# A nanobody against a bacterial PqqD family protein

The target, a PqqD family protein: MLNTVYAKHPDMVGRRIADELILVPISREVGEIDSLYVLSDVGARIWDLIDGRPLEQVRDSIVEEFEVNEATAEEDLTVLIEQLKEIGAIRELA

The starting nanobody, numbered sequentially along its chain: EVQLVESGGGLVQPGGSLRLSCAASGFDFSKNIMSWVRQAPGKGLEWVATILPRKGLVDYVDSVKGRFTISRDNAKKSLYLQMNSLRAEDTAVYYCAKAELWQKGNQYRGQGTLVTVSS

The two are predicted to dock like this:
């Protein structure tokens, strides 16, 4: 899991309104993305860090930036990644 | 149980106007982020606009900015979309949507209301 790299679906983009990050669909392809989602501060940062780096590096950045322990960061990352996969917002590259 | 019921769609000519309404129940409307999304024939879902619970905090997809206005009436638990200067590309089923921090059952939207912009 932590060596895994994910890519964002090109039809799911983030829109920031005040302190909220909202993942919204843009209509390029029929049928896969059918919802919009509000992310927490940590979730918004994780979304920004899904840029080709392995999840280990994402976790390490969260530990440093939010001053949380490694186990907490890994748990939160795992939950969000599974949620993003379920809705089709990201996919595994390797 | 959340219910969202959209209304106000119809057939209009290019350049025309429509006002969409969404009646909400089953949740604290005044504290929730509300959005309009649309689905054109043969296309995926497209976000249109979002309004936060606090007044003045809105955002729009670029293609409708300046033409569409999202608003809410918390007392009536209603969401609105004023659509002006309509174009053929605005033809779609429009949905009122409620979202919170993602969890199980993440999105609530109604059955939609059809807007057809045709000469």
């Amino acid at each position: 899991m932590l060596n895994t790299v994910y890519a964002k679906h090109p039809d799911m983009v983030g829109r920031r309104i005040a302190d909220e990050l909202i993942l919204v669909p843009i209509s390029r392809e029929v049928g896969e993305i059918d919802s919009l989602y509000v992310l927490s501060d940590v979730g918004a940062r994780i979304w920004d860090l899904i840029d080709g780096r392995p999840l280990e590096q994402v976790r390490d950045s969260i530990v440093e930036e939010f001053e949380v322990n490694e186990a907490t960061a890994e748990e939160d990352l795992t939950v969000l990644i599974e949620q993003l996969k379920e809705i089709g917002a990201i996919r595994e590259l390797a | 149980e959340v219910q969202l019921v959209e209304s106000g769609g119809g057939l209009v000519q290019p350049g025309g106007s429509l006002r969409l309404s969404c009646a909400a129940s089953g949740f604290d409307f005044s504290k929730n982020i509300m959005s309009w999304v649309r689905q054109a024939p043969g296309k995926g879902l497209e976000w249109v606009a979002t309004i936060l619970p606090r007044k003045g905090l809105v955002d729009y997809v670029d293609s409708v900015k300046g033409r569409f206005t999202i608003s809410r009436d918390n007392a009536k638990k209603s969401l609105y979309l004023q659509m002006n200067s309509l174009r053929a590309e605005d033809t779609a089923v429009y949905y009122c949507a409620k979202a919170e921090l993602w969890q199980k059952g993440n999105q609530y939207r109604g059955q939609g209301t059809l807007v057809t912009v045709s000469s």

All structures and changes in binding described here were computed, not measured.

## Step 1: Thr50Phe

Thr50Phe in the binder's CDR2 greatly weakened predicted binding. The threonine had rested against target Ile17 and Ile22, and the variant could not be placed reliably on the target. The space there was probably too tight for a phenyl ring.

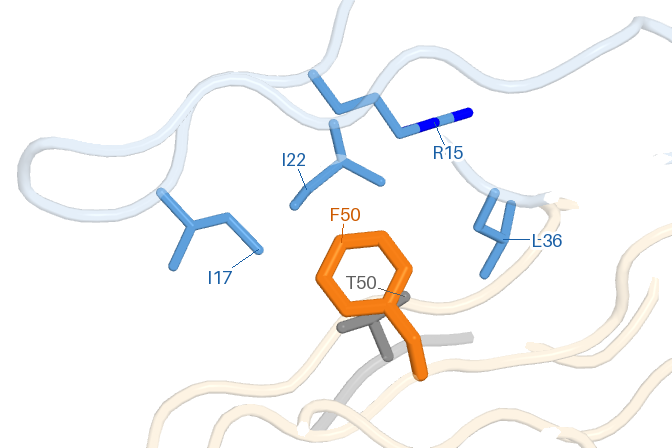
Thr50Phe near target Ile17 and Ile22, with the old side chain gray, the new one orange and target residues blue. The close-ups each come from a single predicted structure, whose polar contacts are dashed; the text goes by what most predictions agree on, which may be fewer bonds.

## Step 2: Leu52Phe/Glu100Ala

The prediction was that Leu52Phe/Glu100Ala weakened binding severely. Leu52 in CDR2 had lain against target Ile17 and Glu20, while Glu100 in CDR3 only grazed target Val38. No dependable complex emerged, and the two swaps' effects could not be separated.

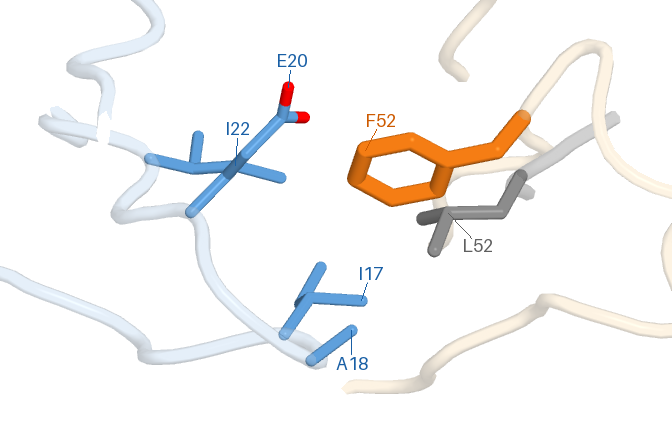
Leu52Phe beside target Ile17 and Glu20.

## Step 3: Asn106Arg/Gln107Gly

With Asn106Arg/Gln107Gly, the binder was expected to bind far less avidly. In CDR3, Asn106 had brushed target Ser35, while Gln107 contacted target Ser35 and Leu36 and hydrogen-bonded to the latter's backbone. Glycine removed that side chain, though the uncertain structure left the cause open.

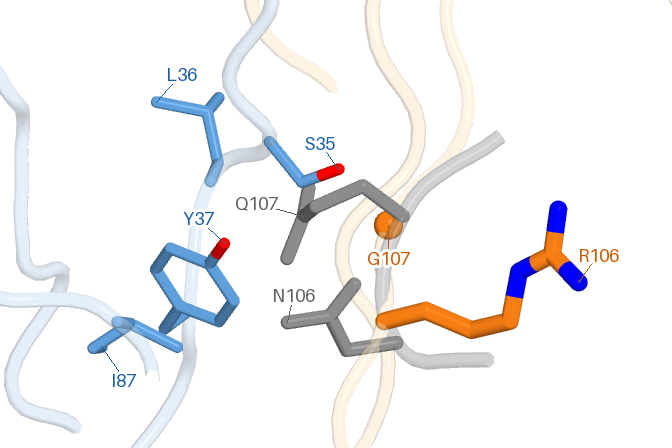
Asn106Arg/Gln107Gly near target Ser35, Leu36 and Tyr37.

## Step 4: Trp102Asn/Gln107Val

With Trp102Asn/Gln107Val, the modelled association deteriorated sharply. Trp102 in CDR3 had leaned on target Gln83 and made backbone hydrogen bonds to it and to target Val38. The variant found no settled position, perhaps because it gave up both a large nonpolar surface and the amide of binder Gln107.

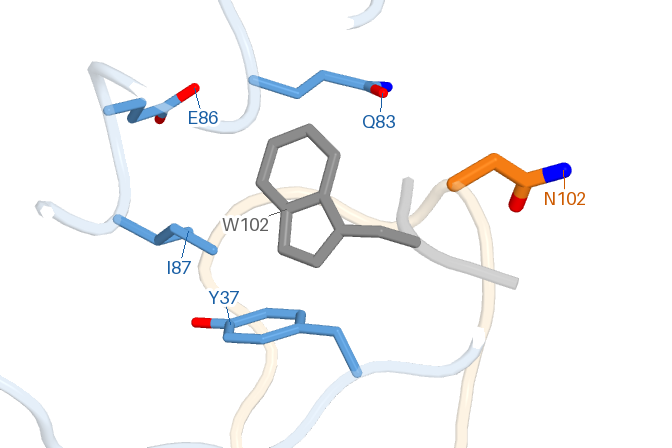
Trp102Asn laid onto the earlier design's pose, near target Tyr37, Gln83 and Ile87.

## Step 5: Leu57Asp

The Leu57Asp binder was computed to bind about as strongly as the current lead, still the starting design, and was not kept. This CDR2 leucine had contacted target Ala18, whereas aspartate only skimmed Ile17 and Ala18. Binder Val37 and Trp47 gained contact with target Leu36, with no net benefit.

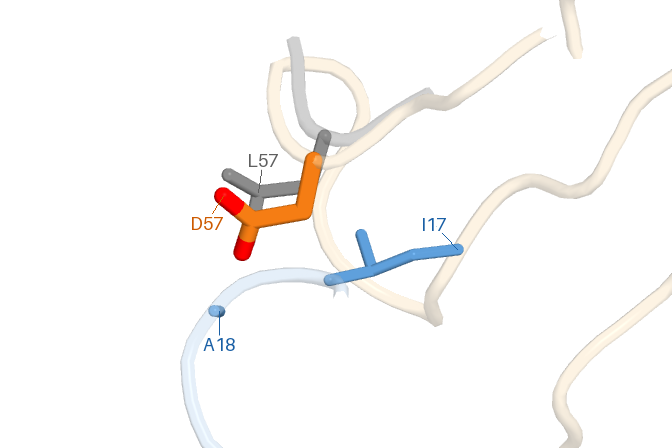
Leu57Asp beside target Ile17 and Ala18.

## Step 6: Ala99Trp/Gln107Trp

For Ala99Trp/Gln107Trp, the predicted outcome was a large loss of affinity. Both original CDR3 residues had touched target Leu36. Two indole rings plausibly overcrowded that spot, although no trustworthy structure was available to show it.

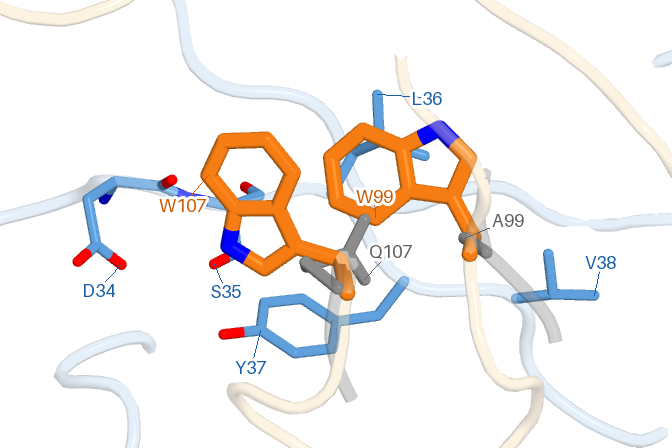
Ala99Trp/Gln107Trp laid onto the earlier design's pose, along target Asp34 to Val38.

## Step 7: Trp102Tyr/Gln107Met

Trp102Tyr/Gln107Met in the binder markedly weakened modelled binding. Tyrosine kept an aromatic ring, but methionine could not reproduce glutamine's hydrogen bond to the backbone of target Leu36. The complex was poorly defined, and either swap could have been responsible.

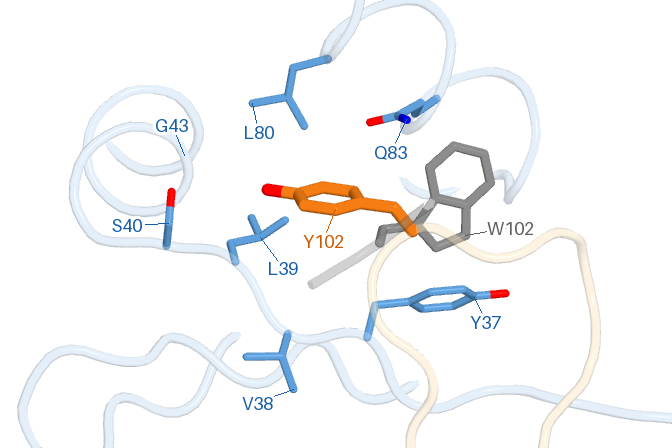
Trp102Tyr near target Tyr37, Leu39 and Gln83.

## Step 8: Trp102His/Asn106Tyr

The expectation was that Trp102His/Asn106Tyr weakened binding greatly. A smaller, more polar ring replaced the one beside target Gln83, and a bulky ring replaced the amide near target Ser35. No reliable arrangement emerged to show which mattered.

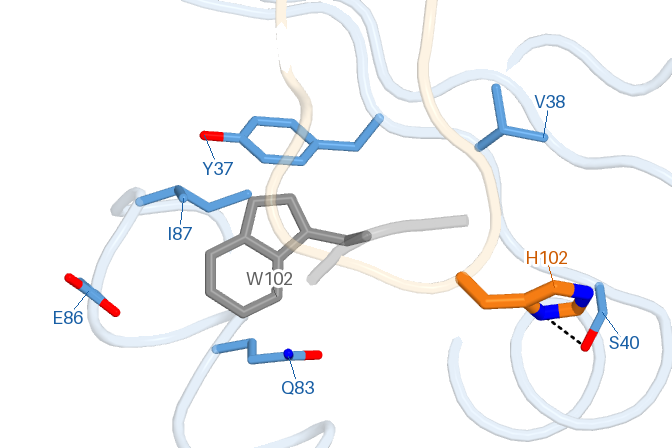
Trp102His near target Tyr37, Gln83 and Ile87.

## Step 9: Asn106Arg

With Asn106Arg alone, the binder was predicted to bind much less avidly. The asparagine's faint contact with target Ser35 did not explain this, and the variant's placement was uncertain. Still, arginine by itself could have accounted for the loss in step 3.

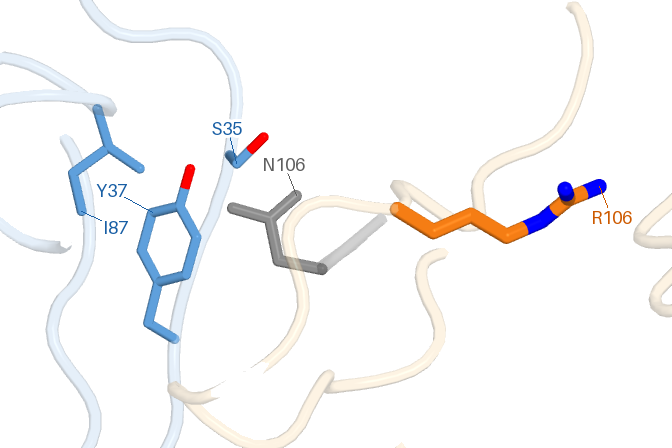
Asn106Arg laid onto the earlier design's pose, near target Ser35, Tyr37 and Ile87.

## Step 10: Trp102Ile/Asn106Arg

With Trp102Ile/Asn106Arg, the computed association fell away steeply, and no convincing complex formed. Because the arginine was already damaging alone, this step said little about isoleucine at binder position 102.

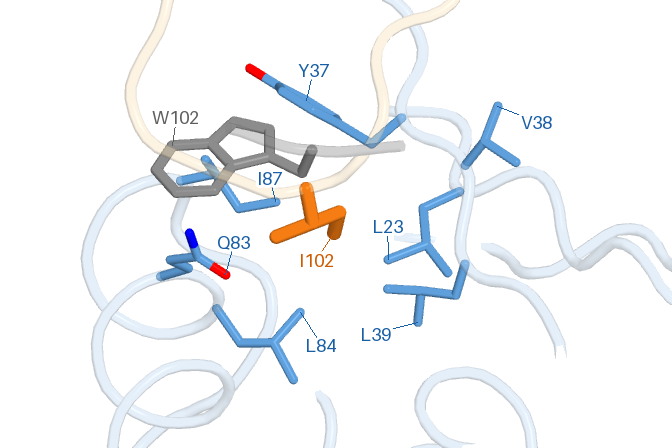
Trp102Ile among target Tyr37, Leu39, Leu84 and Ile87.

## Step 11: Val58Thr/Asp59Leu

The Val58Thr/Asp59Leu binder was modelled as binding far more weakly than the current lead. In CDR2, Val58 had hardly reached target Ile17, but Asp59 lay against it and formed a salt bridge with target Arg15. Losing that charge pair was the likelier cause, though the swaps were not separated and the new geometry was unresolved.

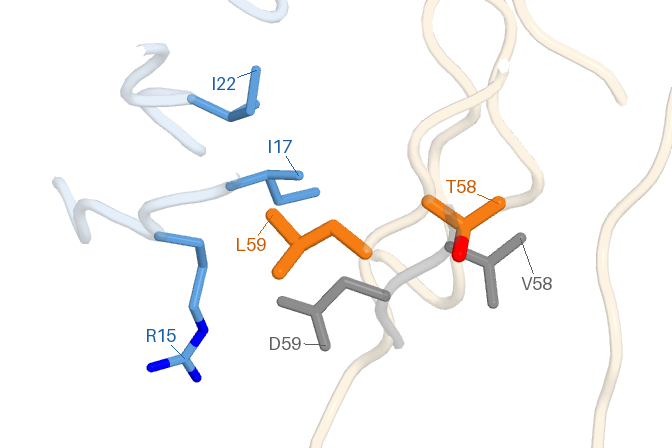
Val58Thr/Asp59Leu near target Arg15 and Ile17.

## Step 12: Leu101Glu/Trp102Ile

For Leu101Glu/Trp102Ile, the predicted outcome was a gain of affinity, and this design became the current lead. Where tryptophan had leaned on target Gln83, isoleucine nestled among target Tyr37, Leu39, Leu80, Gln83, Leu84 and Ile87, keeping the backbone hydrogen bond to Val38. A compact aliphatic group apparently suited this largely hydrophobic pocket between strand and helix.

Binder Leu101 had covered target Val38, Leu39 and Ser40, whereas glutamate merely grazed Val38. Elsewhere, binder Leu45 gained a backbone hydrogen bond with target Ser27, and binder Ala99 eased away from target Leu36. The gain belonged to the pair, since neither swap was tried alone.

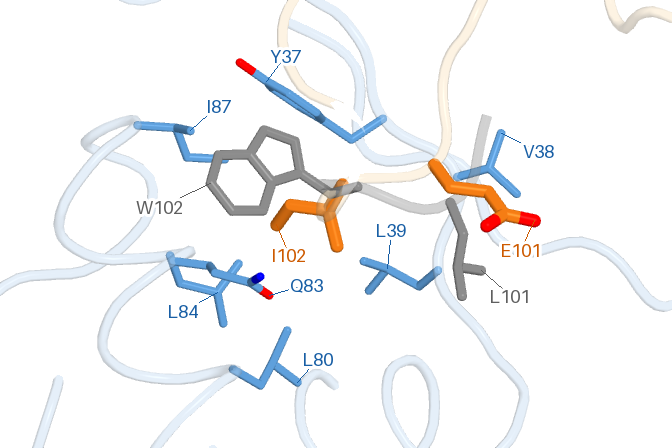
Leu101Glu/Trp102Ile with target Tyr37, Val38, Leu39, Leu80, Gln83, Leu84 and Ile87.

## Step 13: Leu57Asp/Gln103Gly

Leu57Asp/Gln103Gly in the binder strengthened predicted binding, and both swaps were carried forward. The contacts did not explain why: binder position 57 still met target Ala18, and 103 still scarcely reached target Gln83. Leu57Asp had been neutral earlier, so glycine may have relaxed CDR3, but that comparison came from a different background.

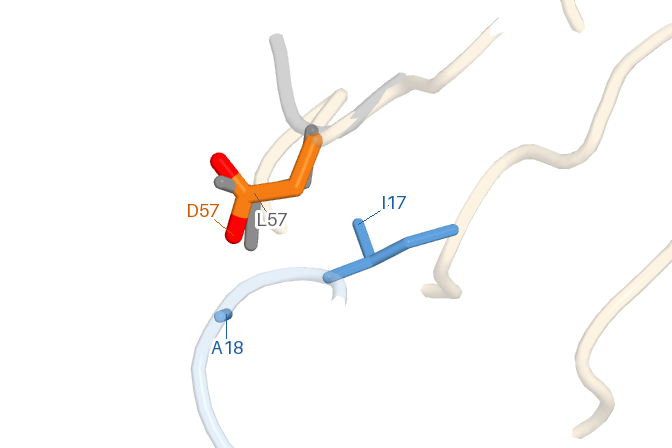
Leu57Asp next to target Ile17 and Ala18.

## Step 14: Leu52Ile/Gln107Ile

The prediction was that Leu52Ile/Gln107Ile weakened binding drastically. Binder position 52 kept target Ile17 but lost Glu20, and binder position 107 kept target Ser35 but lost Tyr37, which it had contacted in the current lead. Isoleucine, branching close to the backbone, may have lacked the reach of either original residue.

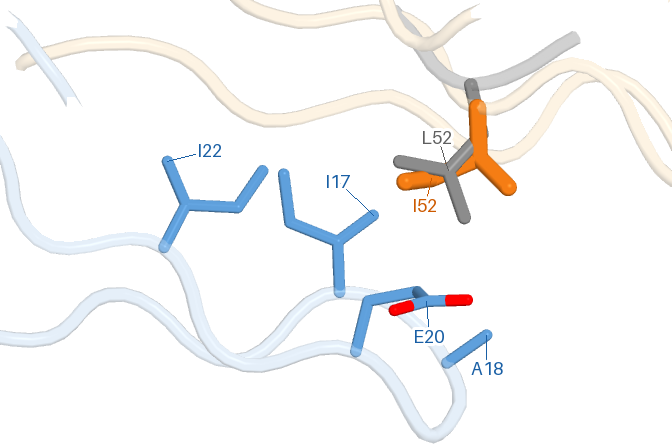
Leu52Ile beside target Ile17 and Glu20.

## Step 15: Ala99Val

With Ala99Val, the binder was expected to bind more avidly, and it became the current lead. Alanine had only skimmed target Leu36 and Val38, while valine sat against Leu36, Tyr37 and Val38. Two added methyl groups seemed to fill a small gap over the target strand, where the tryptophan of step 6 was probably too large.

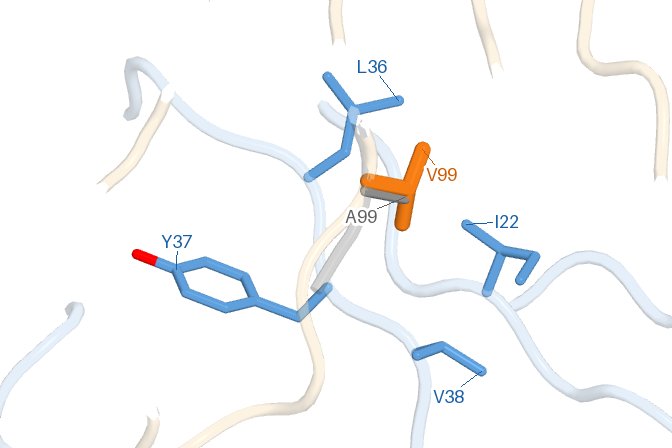
Ala99Val facing target Leu36, Tyr37 and Val38.

## Step 16: Leu52Gly/Gln107Gly

With Leu52Gly/Gln107Gly, the modelled association deteriorated. The glycines lost target Glu20 and kept only marginal contact with Ile17, Ser35 and Tyr37. Binder Arg109 also lost its hydrogen bond to the backbone of target Asp34. New packing by binder Thr50 and Asp57 apparently did not compensate.

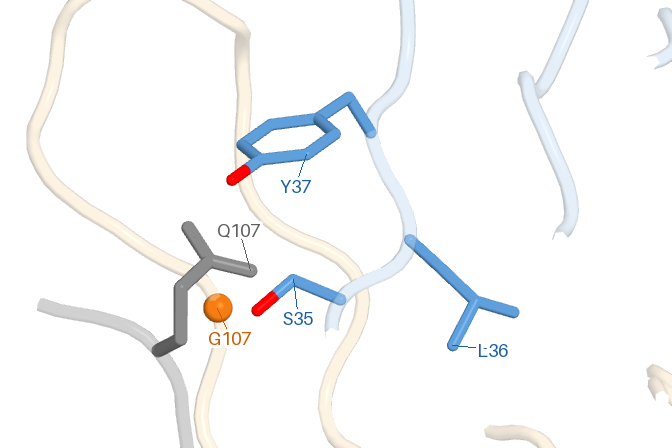
Gln107Gly near target Ser35, Leu36 and Tyr37.

## Step 17: Ile102Arg/Gly103Asp

The Ile102Arg/Gly103Asp binder was computed to bind more weakly than the current lead. Arginine abandoned the target's helix, lay along its Val38, Leu39 and Ser40, and formed a salt bridge with its Glu20. Aspartate added hydrogen bonds to target Tyr37, Val38, Ser40 and Gln83, while binder Glu100 lost its backbone bond to Val38. The new polar contacts, which must compete with water, probably could not repay the loss of hydrophobic burial.

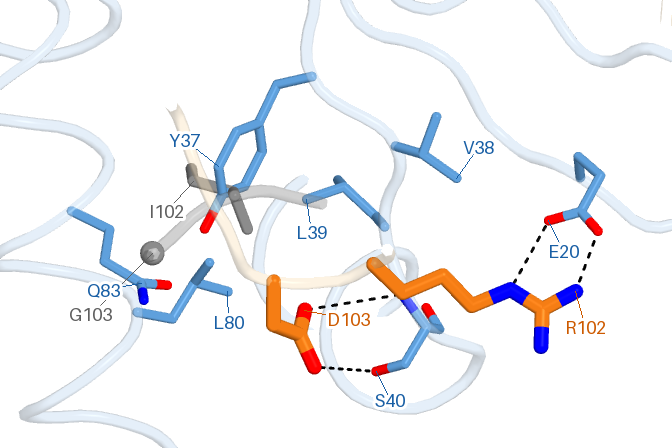
Ile102Arg/Gly103Asp, with the old binder laid onto the new pose, near target Glu20, Val38, Ser40 and Gln83.

## Step 18: Asp57Phe

For Asp57Phe, the predicted outcome was essentially no change in affinity, and the swap was not kept. Phenylalanine rested on target Ala18, which aspartate by then only brushed, and binder Arg54 gained a salt bridge with target Asp19. As in step 5, binder position 57 seemed to matter little.

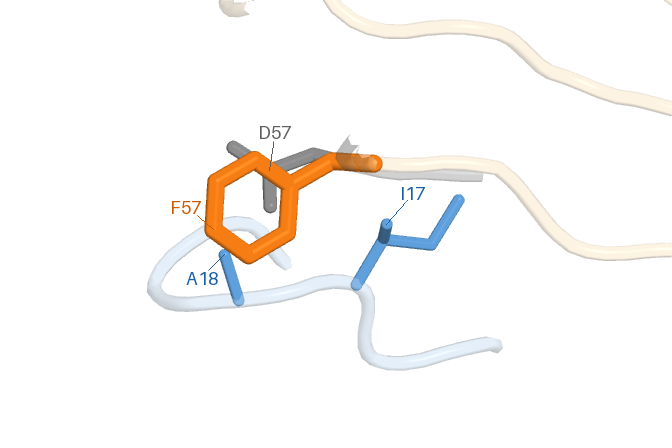
Asp57Phe beside target Ile17 and Ala18.

## The final design: Leu57Asp/Ala99Val/Leu101Glu/Trp102Ile/Gln103Gly

The best design combined the swaps of steps 12, 13 and 15, and was predicted to bind far better than the starting nanobody, through a confidently modelled interface.

Its sequence: EVQLVESGGGLVQPGGSLRLSCAASGFDFSKNIMSWVRQAPGKGLEWVATILPRKGDVDYVDSVKGRFTISRDNAKKSLYLQMNSLRAEDTAVYYCAKVEEIGKGNQYRGQGTLVTVSS

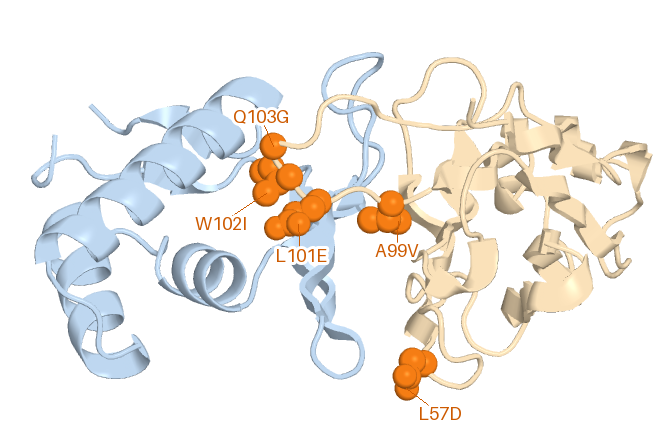
The final complex, with the target pale blue, the binder pale orange and the side chains that differ from the start as orange spheres.

## What this target wants from a binder

The predictions favored medium-sized aliphatic side chains in the binder's CDR3: valine at 99 against target Leu36 to Val38, and isoleucine at 102, introduced with Glu101, in the pocket between strand and helix. Backbone hydrogen bonds from binder Glu100 and Ile102 tied the loop to target Val38, and glycine appeared to suit binder position 103.

They also favored keeping the binder's small Thr50 and nonpolar Leu52 on target Ile17, its acidic Asp59 opposite target Arg15, and its Gln107 along target Ser35 and Tyr37, although positions 52, 59 and 107 were changed only in paired swaps. Framework Leu45 and Trp47, never varied, held the region around target Pro25. Binder position 57 accepted aliphatic, acidic and aromatic residues.

The predictions disfavored phenylalanine at binder position 50 and arginine at 106. Less certainly, they argued against tryptophan at 99 and against trading the hydrophobic fit at 102 for charged residues, even when these brought new hydrogen bonds and a salt bridge.